The target is phenol acid carboxylase from leotiomyceta, possibly a single domain of it.

Target sequence: MFLSNSPPANPLPRFQTNTPLDSTFDKDIRDTHLIYDYDAQDADGRPEKWRYEMWFFSEDRIVYAIHGGPMSGRVNYQTATYQCIRPGELWQVNWLEETGTVCSLVYDIPRQKISTLISFSRGHWENPGAAHGDKRNPGDLARWRVLARFGKQNERFMLSEQADIVENFKGRGHLEPIKKDALTF

Starting minibinder sequence: GSRPLEQMLELLEMLAESDDQIERDAIAEVFLYVAKKATDEDIEELRALSPEKYEAQMDYIERMARR

Folding the sequences together gives this model.
């Protein structure tokens, strides 16, 4: 169940640190736009690149698009949490998707590499074509939510992959901007 | 494996419980994606399990597929 309609009856235990956003966020992350390629194979086993696109939109939002591979044709924006591992060098970005999929992405600035853990929900992994589209379309959003309802919590597919950043610039590029407080579920 | 049959049955149950038009169409669309992976045996078994129980849901999916 994503975005419960009812808050918990009692507050959850609170971690002391709730790691605050590092002061280097504006320099290292804000408005950064990455195009990155995963090494993969086509249907004949020949090498090909699967292209992904990420825009670090704000302190709590990302905007992304997928251009290659089985998840191709998916455009999204999500609430995300940023964690600074090492200022100027390593940042981690984490988010939950309406498909039930959880992502954690590490941005390695000196090496210009992306390292991603994707915990796919069973429905999303087994039906990647059904995860296409854009949540601004109510039909697409509803379809994504159906994918989250398959199987059990521990029937996930865990993918750990790395990609080379091939473009790194500031601004929206070809992605549609969102409102700062856009709803993400 | 034959996981498509299991997913198709899950979707028929979801459709039977849904009264929202957008959600119903979404369930039907996912059913069509799953069905592309199904074997003839999966389809035959589905029909054997569903003739009286899911008739309305199957009719809905078939009409949606023709749109």
């Amino acid at each position: 169940m994503f975005l419960s309609n009812s808050p918990p009856a009692n507050p959850l235990p609170r971690f002391q640190t709730n790691t605050p956003l590092d002061s280097t966020f504006d320099k290292d992350i804000r408005d950064t736009h990455l195009i990155y390629d995963y090494d993969a194979q086509d249907a004949d086993g020949r090498p090909e690149k699967w292209r992904y696109e990420m825009w670090f939109f704000s302190e709590d939002r990302i905007v992304y698009a997928i251009h290659g591979g089985p998840m191709s044709g998916r455009v999204n924006y999500q609430t995300a949490t940023y964690q600074c591992i090492r200022p100027g060098e390593l940042w981690q970005v984490n988010w939950l998707e309406e498909t039930g999929t959880v992502c954690s992405l590490v941005y390695d600035i000196p090496r210009q590499k992306i390292s991603t853990l994707i915990s796919f929900s069973r429905g999303h992994w087994e039906n990647p074509g059904a995860a296409h589209g854009d949540k601004r379309n109510p039909g697409d959003l509803a379809r994504w939510r159906v994918l989250a309802r398959f199987g059990k919590q521990n029937e996930r597919f865990m993918l750990s992959e790395q990609a080379d950043i091939v473009e790194n610039f500031k601004g929206r590029g070809h992605l549609e901007p969102i409102k700062k407080d856009a709803l993400t579920f | 494996g034959s996981r498509p049959l299991e997913q198709m049955l899950e979707l028929l149950e979801m459709l039977a419980e849904s009264d929202d038009q957008i959600e119903r169409d979404a369930i039907a669309e996912v059913f069509l994606y799953v069905a592309k992976k199904a074997t003839d045996e999966d389809i035959e078994e589905l029909r054997a399990l569903s003739p009286e129980k899911y008739e309305a849901q199957m009719d809905y999916i078939e009409r949606m597929a023709r749109r």

All structures and binding effects described here are computed predictions, and none comes from a laboratory measurement.

## Variant 1: L11I and I22V

Binder Leu11, in helix 1, rests against target Phe150, while binder Ile22, in helix 2, grazes target Pro138 and Ala142. In the L11I/I22V variant, the bond with the target is predicted to be about as strong as in the parent sequence, the best design so far.

Ile11 still meets Phe150 and Val22 still brushes Ala142, so these conservative hydrophobic substitutions seem tolerated. A hydrogen bond from binder Tyr33 to target His132 disappears and one from binder Ser2 to target Glu126 appears. Neither substitution is kept.

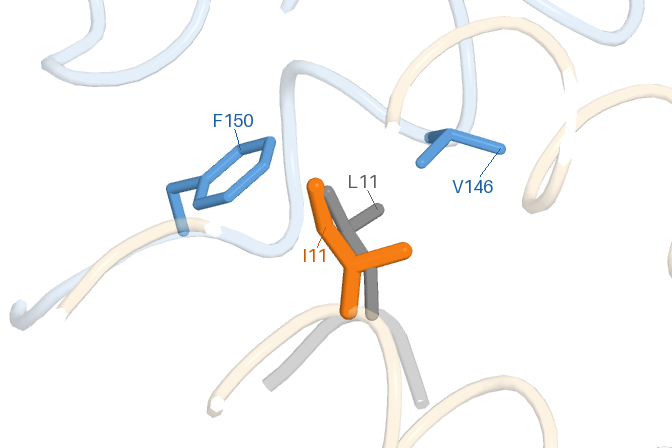
L11I beside target Val146 and Phe150, with the old side chain gray, the new one orange and target residues blue. These views use one predicted model apiece and draw its polar contacts as dashes; a bond that most other predictions lack is treated as absent in the text.

## Variant 2: A26K and Y33P

In binder helix 2, Ala26 sits against target Ala142 and Arg143, and Tyr33 covers target Gly129 and Ala130 while hydrogen bonding to His132. As a result of A26K and Y33P, predicted affinity falls sharply.

The binder has no reliable placement, so new contacts cannot be read. Lysine may crowd the space at position 26 and repel Arg143, while proline removes the ring and probably disrupts the helix. Either could suffice, and the parent stays.

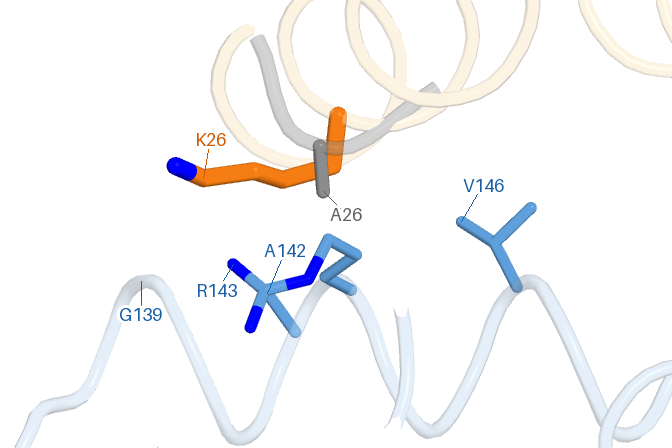
A26K near target Gly139, Ala142, Arg143 and Val146.

## Variant 3: R3Q and A26Y

Binder Arg3, in the N-terminal loop, has no lasting contact with the target, whereas Ala26 lies against target Ala142 and Arg143. The modelled interface of R3Q/A26Y is likely far worse than that of the parent sequence.

Again, no dependable binding arrangement emerges. Since Arg3 has no contact to lose, the likelier cause is a tyrosine ring too large for the space that alanine fills. Both substitutions are dropped.

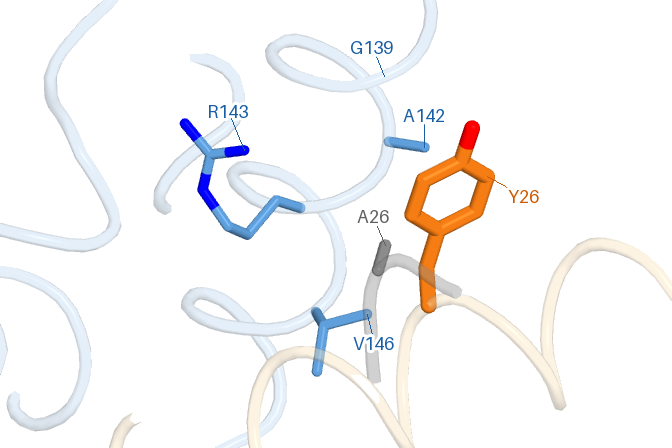
A26Y near target Ala142, Arg143 and Val146.

## Variant 4: A26F and E29Q

Binder Ala26 touches target Ala142 and Arg143. One helical turn along, binder Glu29 lies against Arg143 and forms a salt bridge with it. In the A26F/E29Q variant, the bond with the target is predicted to be much weaker than in the parent sequence.

How this binder would sit is uncertain. Gln29 removes a charge, but bulk at position 26 is the feature shared with the previous two variants, which suggests that the helices lie too close here for a large side chain. The parent is retained.

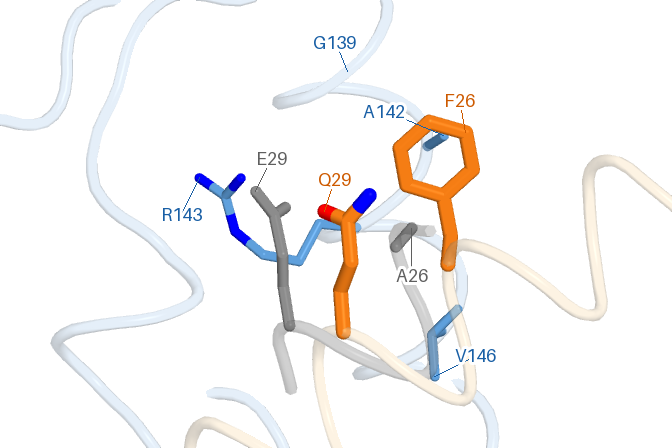
A26F and E29Q near target Ala142, Arg143 and Val146.

## Variant 5: E29V and V30F

Binder Glu29 pairs with target Arg143, and its neighbour Val30 nestles among target Arg143, Val146, Leu147 and Phe150. As a result of E29V and V30F, computed affinity drops steeply.

No trustworthy complex is obtained. Val30 is already well surrounded, so phenylalanine may overfill its site. Valine at position 29 also gives up the charge pair and favors helices less, and the effects cannot be separated. Neither substitution is carried forward.

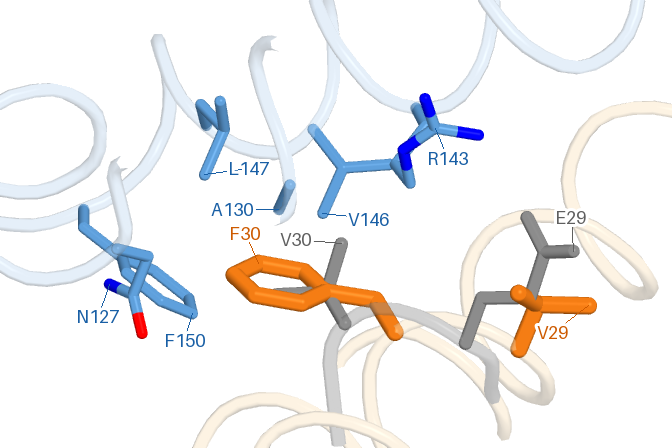
V30F and E29V near target Arg143, Val146, Leu147 and Phe150.

## Variant 6: A26S and Y33H

Binder Ala26 contacts target Ala142 and Arg143, while binder Tyr33 reaches target Gly129, Ala130 and His132. The predicted interface of A26S/Y33H is likely much poorer than that of the parent sequence.

Ser26 keeps only Ala142 and His33 only Ala130. Both are polar replacements that cover less of the target, which may explain the decline. The lost His132 hydrogen bond is a weaker explanation, since variant 1 also lacks it. The parent is unchanged.

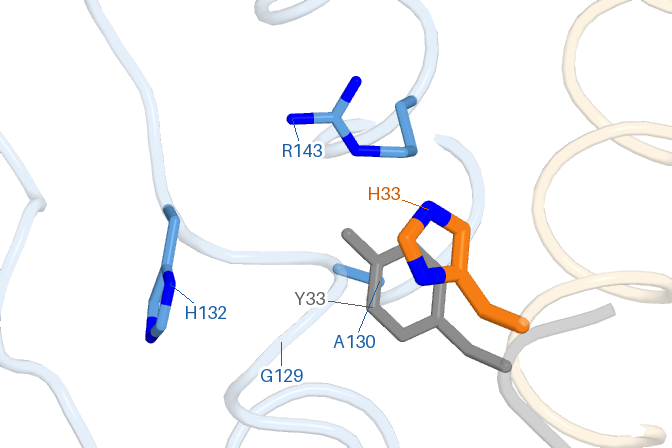
Y33H near target Gly129, Ala130, His132 and Arg143.

## Variant 7: V34A and K37Y

In binder helix 2, Val34 skims target Asn127, and Lys37 hydrogen bonds to Asn127 and the backbone of target Glu126. In the V34A/K37Y variant, the modelled bond with the target is far weaker than in the parent sequence.

Ala34 remains in marginal contact, but Tyr37 finds no stable partner. A long, flexible hydrogen bond donor probably reaches this polar site better than a rigid ring does. A new salt bridge from binder Arg3 to target Glu126 does not compensate, and the pair is discarded.

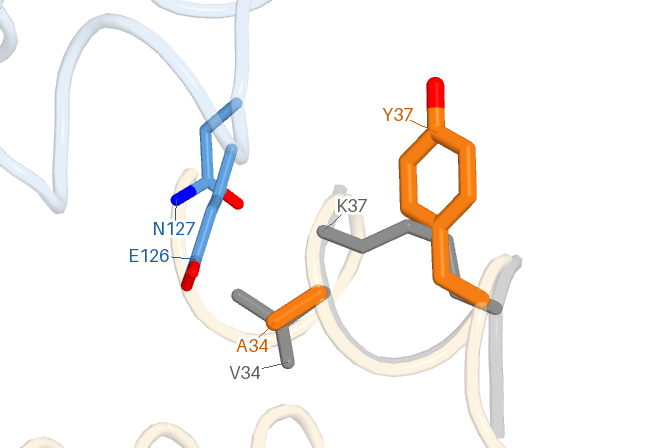
K37Y and V34A near target Glu126 and Asn127.

## Variant 8: E6W and M14D

In binder helix 1, Glu6 forms a salt bridge with target Arg122 and Met14 leans on target Arg149. As a result of E6W and M14D, predicted affinity decreases.

Trp6 makes no persistent contact, Asp14 forms a salt bridge with Arg149, and binder Gln7 loses its hydrogen bond to target Asn127. An exposed charge pair may be poor compensation for methionine's nonpolar contact, especially with another salt bridge lost. The parent stands.

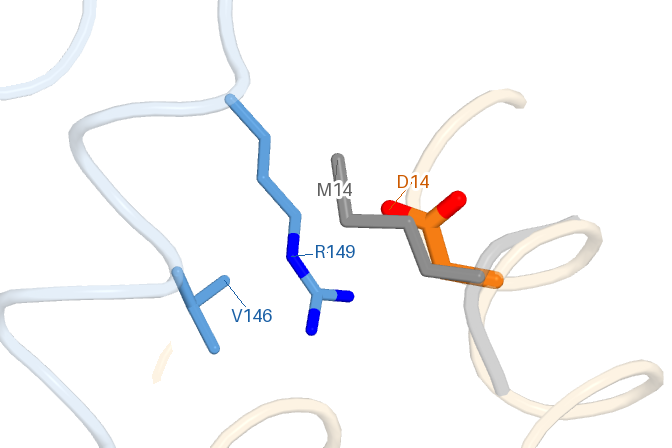
M14D near target Val146 and Arg149.

## Variant 9: R3E and K37N

Binder Arg3 has no regular partner, while binder Lys37 hydrogen bonds to target Glu126 and Asn127. The computed interface of R3E/K37N is likely worse than that of the parent sequence.

Glu3 gains a salt bridge with target Arg122 but also presses against the like-charged Glu126. Asn37 appears too short to keep lysine's hydrogen bonds and only brushes its former partners. Both effects could contribute, and neither substitution is adopted.

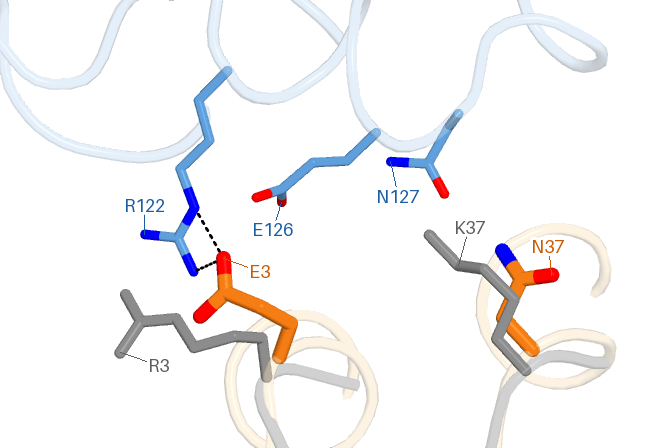
K37N and R3E near target Arg122, Glu126 and Asn127.

## Variant 10: Q7Y and D19N

Binder Gln7, in helix 1, hydrogen bonds to target Glu126 and Asn127 and touches Phe150. Binder Asp19, in the loop before helix 2, has no sustained target contact. In the Q7Y/D19N variant, the bond with the target is predicted to be stronger than in the parent sequence.

Tyr7 keeps a hydrogen bond to Glu126 and lays its ring against Glu126 and Phe150, while Asn19 remains unengaged. Elsewhere, binder Ser2 gains a hydrogen bond to target Arg122, binder Tyr33 gains contact with Asn127 but loses its His132 bond, and binder Val30 loses Leu147 and Phe150.

Tyrosine's combination of ring and hydroxyl is the likely benefit, although it is not tested alone. This variant becomes the parent sequence.

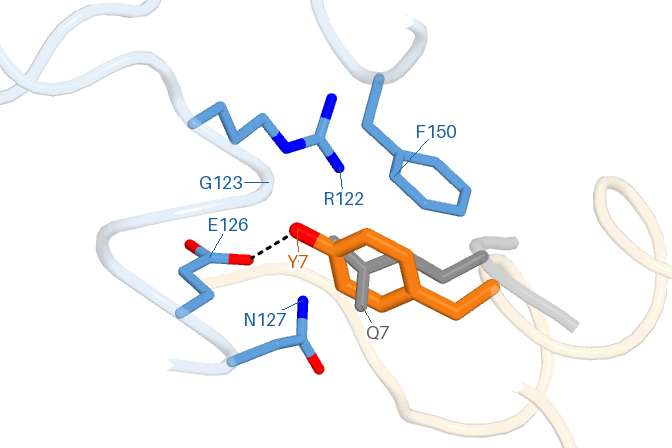
Q7Y near target Arg122, Glu126, Asn127 and Phe150.

## Variant 11: Y7W and E29D

Binder Tyr7 hydrogen bonds to target Glu126 and contacts Phe150, and binder Glu29 pairs with target Arg143. As a result of Y7W and E29D, predicted affinity decreases greatly.

Trp7 touches Arg122, Glu126 and Phe150 but makes no hydrogen bond, and the shorter Asp29 hardly reaches Arg143. Binder Ser2 loses its bonds to Arg122 and Glu126, and binder Arg3 approaches the like-charged Arg122. The larger ring may be unsettling the N-terminal loop, though Asp29 could also contribute. The parent remains.

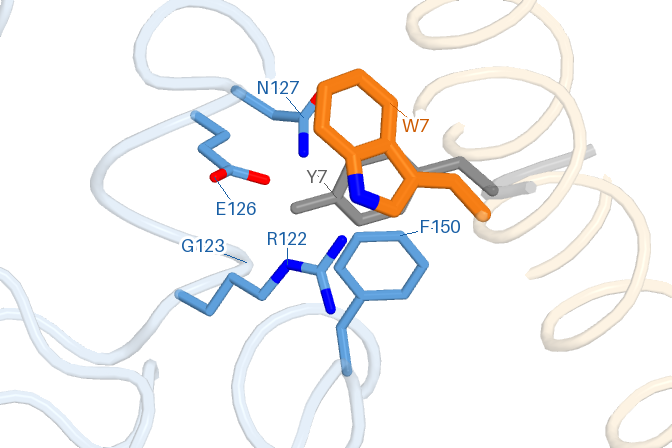
Y7W near target Arg122, Glu126 and Phe150.

## Variant 12: Y7Q and M14Q

Binder Tyr7 engages target Glu126 and Phe150, and Met14 in this parent lies against both Arg149 and Phe150. The modelled interface of Y7Q/M14Q is likely far worse than that of the parent sequence.

Gln7 recovers its original contacts, but binder Ser2 loses its bond to target Arg122. Gln14 hydrogen bonds to Arg149 and no longer touches Phe150. Added hydrogen bonds apparently cannot replace the nonpolar cover that the two parent residues provide. Both substitutions are set aside.

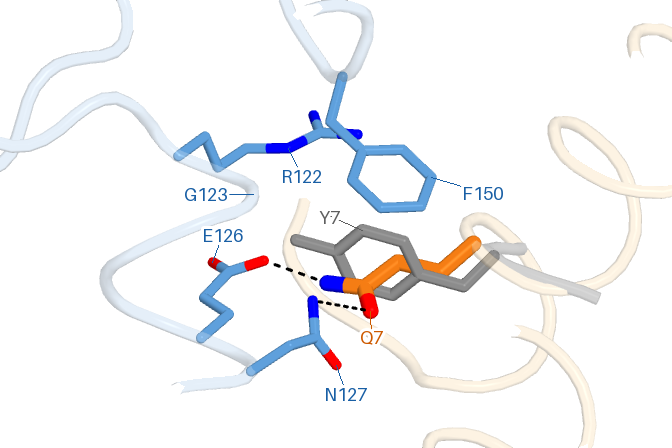
Y7Q near target Glu126, Asn127 and Phe150.

## Variant 13: Y7F and E29A

Binder Tyr7 hydrogen bonds to target Glu126 beside Phe150, while binder Glu29 forms its salt bridge with target Arg143. In the Y7F/E29A variant, the computed bond with the target is weaker than in the parent sequence.

Phe7 contacts Arg122, Glu126 and Phe150 but has no hydroxyl to offer Glu126. Ala29 touches Arg143 without a charge pair. Binder Tyr33 shifts toward Arg143, losing Asn127 and a hydrogen bond to the Gly129 backbone. The missing hydroxyl is one plausible cause among these, and the parent is kept.

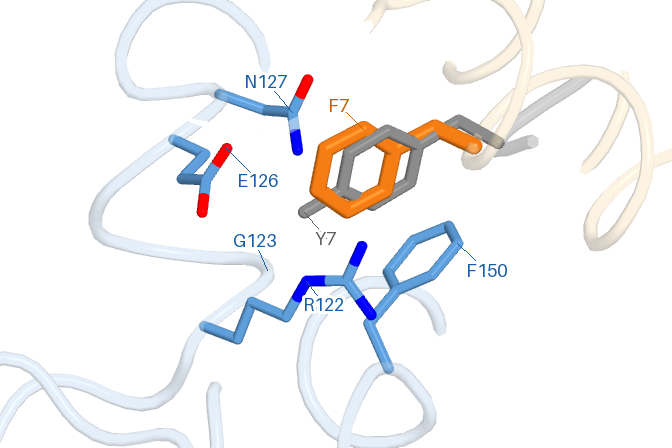
Y7F near target Arg122, Glu126 and Phe150.

## Variant 14: E10Q and E29M

Binder Glu10, in helix 1, rests against target Phe150, and binder Glu29 pairs with target Arg143. As a result of E10Q and E29M, predicted affinity holds roughly level.

Gln10 keeps the Phe150 contact, and Met29 lies along Arg143 in place of the salt bridge. Neither negative charge appears essential, which cautions against blaming earlier declines on that salt bridge alone. With no clear gain, the parent stays.

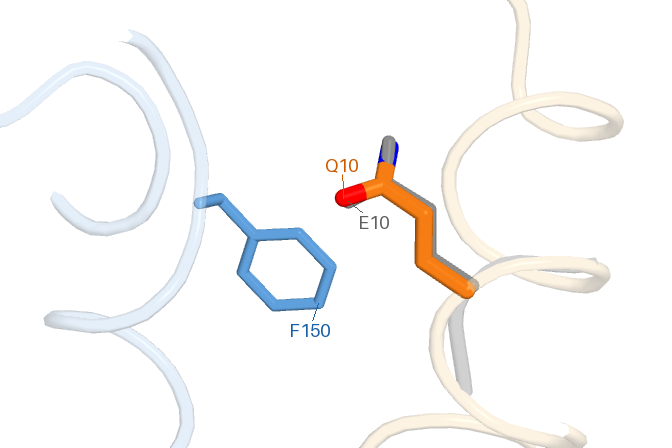
E10Q beside target Phe150.

## Variant 15: M14L and I22Y

Binder Met14 spans target Arg149 and Phe150, while binder Ile22 lightly touches target Pro138 and Ala142. The predicted interface of M14L/I22Y is likely much worse than that of the parent sequence.

Leu14 keeps Arg149 but loses Phe150, and Tyr22 settles against Pro138. Branched leucine may lack methionine's reach, or tyrosine may be too bulky, but these modest contact changes do not explain so large a decline. Neither substitution is retained.

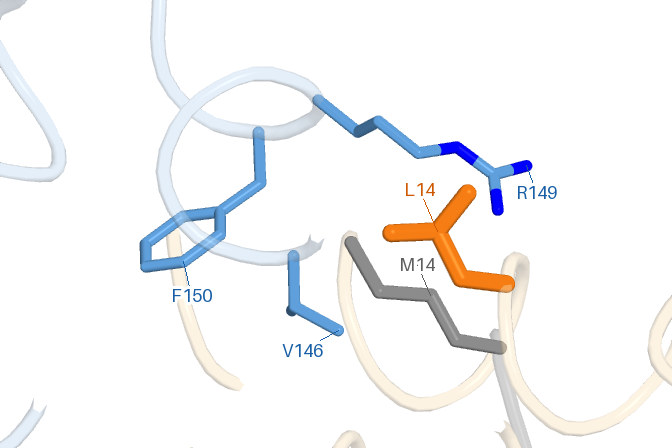
M14L near target Val146, Arg149 and Phe150.

## Variant 16: Y7L and Y33F

Binder Tyr7 contacts target Phe150 and hydrogen bonds to Glu126. Binder Tyr33 covers target Asn127, Gly129 and Ala130 and hydrogen bonds to the Gly129 backbone. In the Y7L/Y33F variant, the bond with the target is expected to be far weaker than in the parent sequence.

Leu7 keeps only Phe150, and Phe33 only Gly129 and Ala130. Binder Val30 regains Leu147 and Phe150, yet both tyrosine hydrogen bonds are gone. Nonpolar contact alone seems insufficient along this polar stretch of the target. The parent is unchanged.

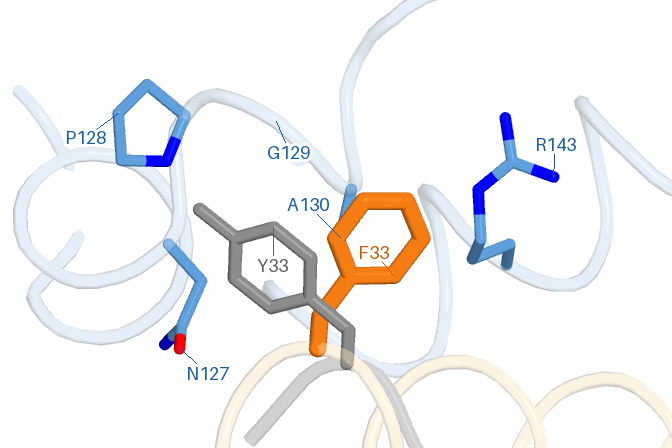
Y33F near target Asn127, Gly129 and Ala130.

## Variant 17: S2W and K37R

Binder Ser2, in the N-terminal loop, hydrogen bonds to target Arg122 and, through a backbone interaction, to Glu126. Binder Lys37 bonds to target Asn127 and the Glu126 backbone. As a result of S2W and K37R, predicted affinity increases.

Trp2 gives up the Arg122 hydrogen bond, keeps the one to Glu126, and spreads its ring across Arg122, Phe150 and Gly151. Arg37 preserves lysine's bonds. The added surface under tryptophan is the more evident explanation, though arginine may share the credit. This variant becomes the parent sequence.

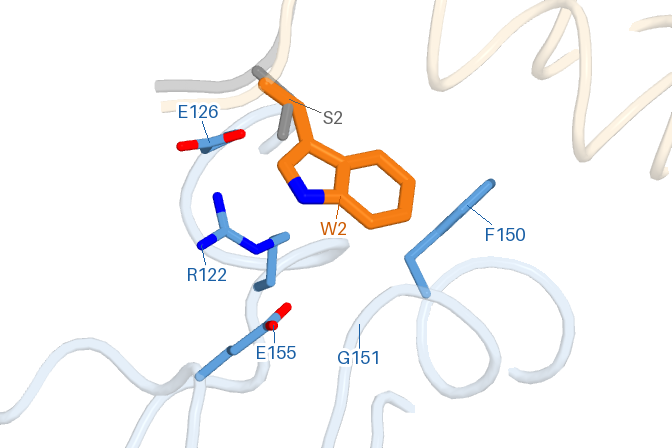
S2W near target Arg122, Glu126, Phe150 and Gly151.

## Variant 18: E23K and E29P

In binder helix 2, Glu23 and Glu29 form salt bridges with target Arg149 and Arg143, respectively. The computed interface of E23K/E29P is likely far worse than that of the parent sequence.

Lys23 holds no contact, and Pro29 only grazes Arg143. Binder Ile22, Ala26 and Tyr33 lose target Pro138, Arg143 and Ala130, respectively. Charge reversal probably repels Arg149, while proline may distort the helix enough to loosen its neighbours. Both substitutions are dropped.

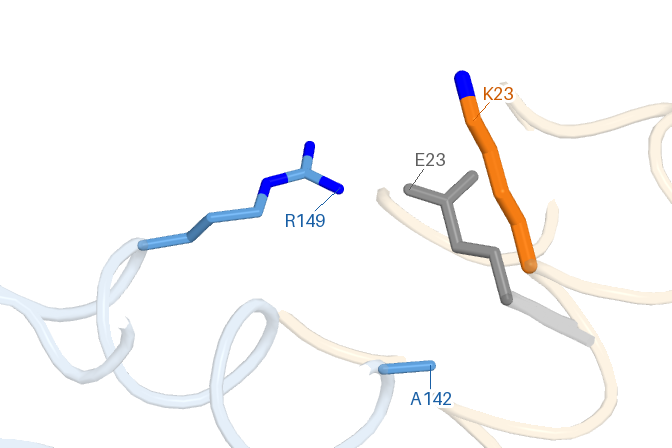
E23K near target Ala142 and Arg149.

## Final design

Variant 17 is the best design overall. It carries S2W, Q7Y, D19N and K37R, has a confidently modelled interface, and is predicted to bind far better than the starting minibinder.

Final sequence: GWRPLEYMLELLEMLAESNDQIERDAIAEVFLYVAKRATDEDIEELRALSPEKYEAQMDYIERMARR

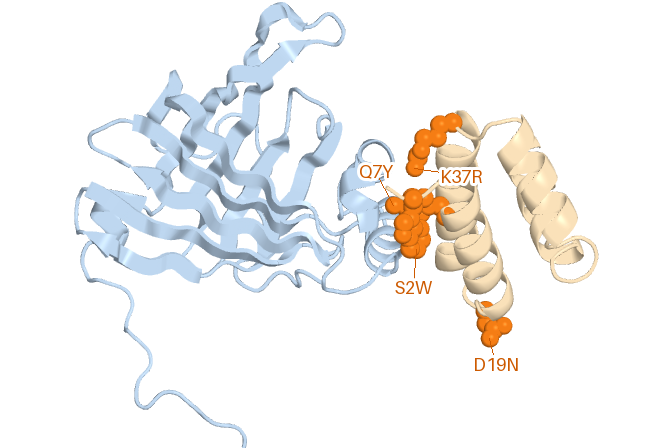
The final complex, with the target pale blue, the binder pale orange and side chains that differ from the start shown as orange spheres.

## What the target wants

Because the substitutions come in pairs, preferences at single positions are inferences. The predictions favor nonpolar cover around target Phe150, supplied by binder Trp2, Tyr7, Leu11, Met14 and Val30, with glutamate or glutamine at position 10. Isoleucine appears acceptable at position 11, while every variant that replaces Met14 fares worse.

Along target Glu126 to Ala130, the predictions favor side chains that both reach the surface and hydrogen bond to it: tyrosine at binder positions 7 and 33, and arginine or lysine at 37. Against target Ala142, Arg143 and Val146, they favor compact residues, namely binder Ala26 and Val30, with isoleucine or valine nearby at 22. Binder Glu23 complements target Arg149, and position 29 can meet target Arg143 with either glutamate or methionine.

The changes to avoid, according to these predictions, are bulk at binder positions 26 and 30, proline within helix 2, loss of the tyrosine hydroxyls, a short or aromatic residue at 37, and like charges facing target Glu126 or Arg149.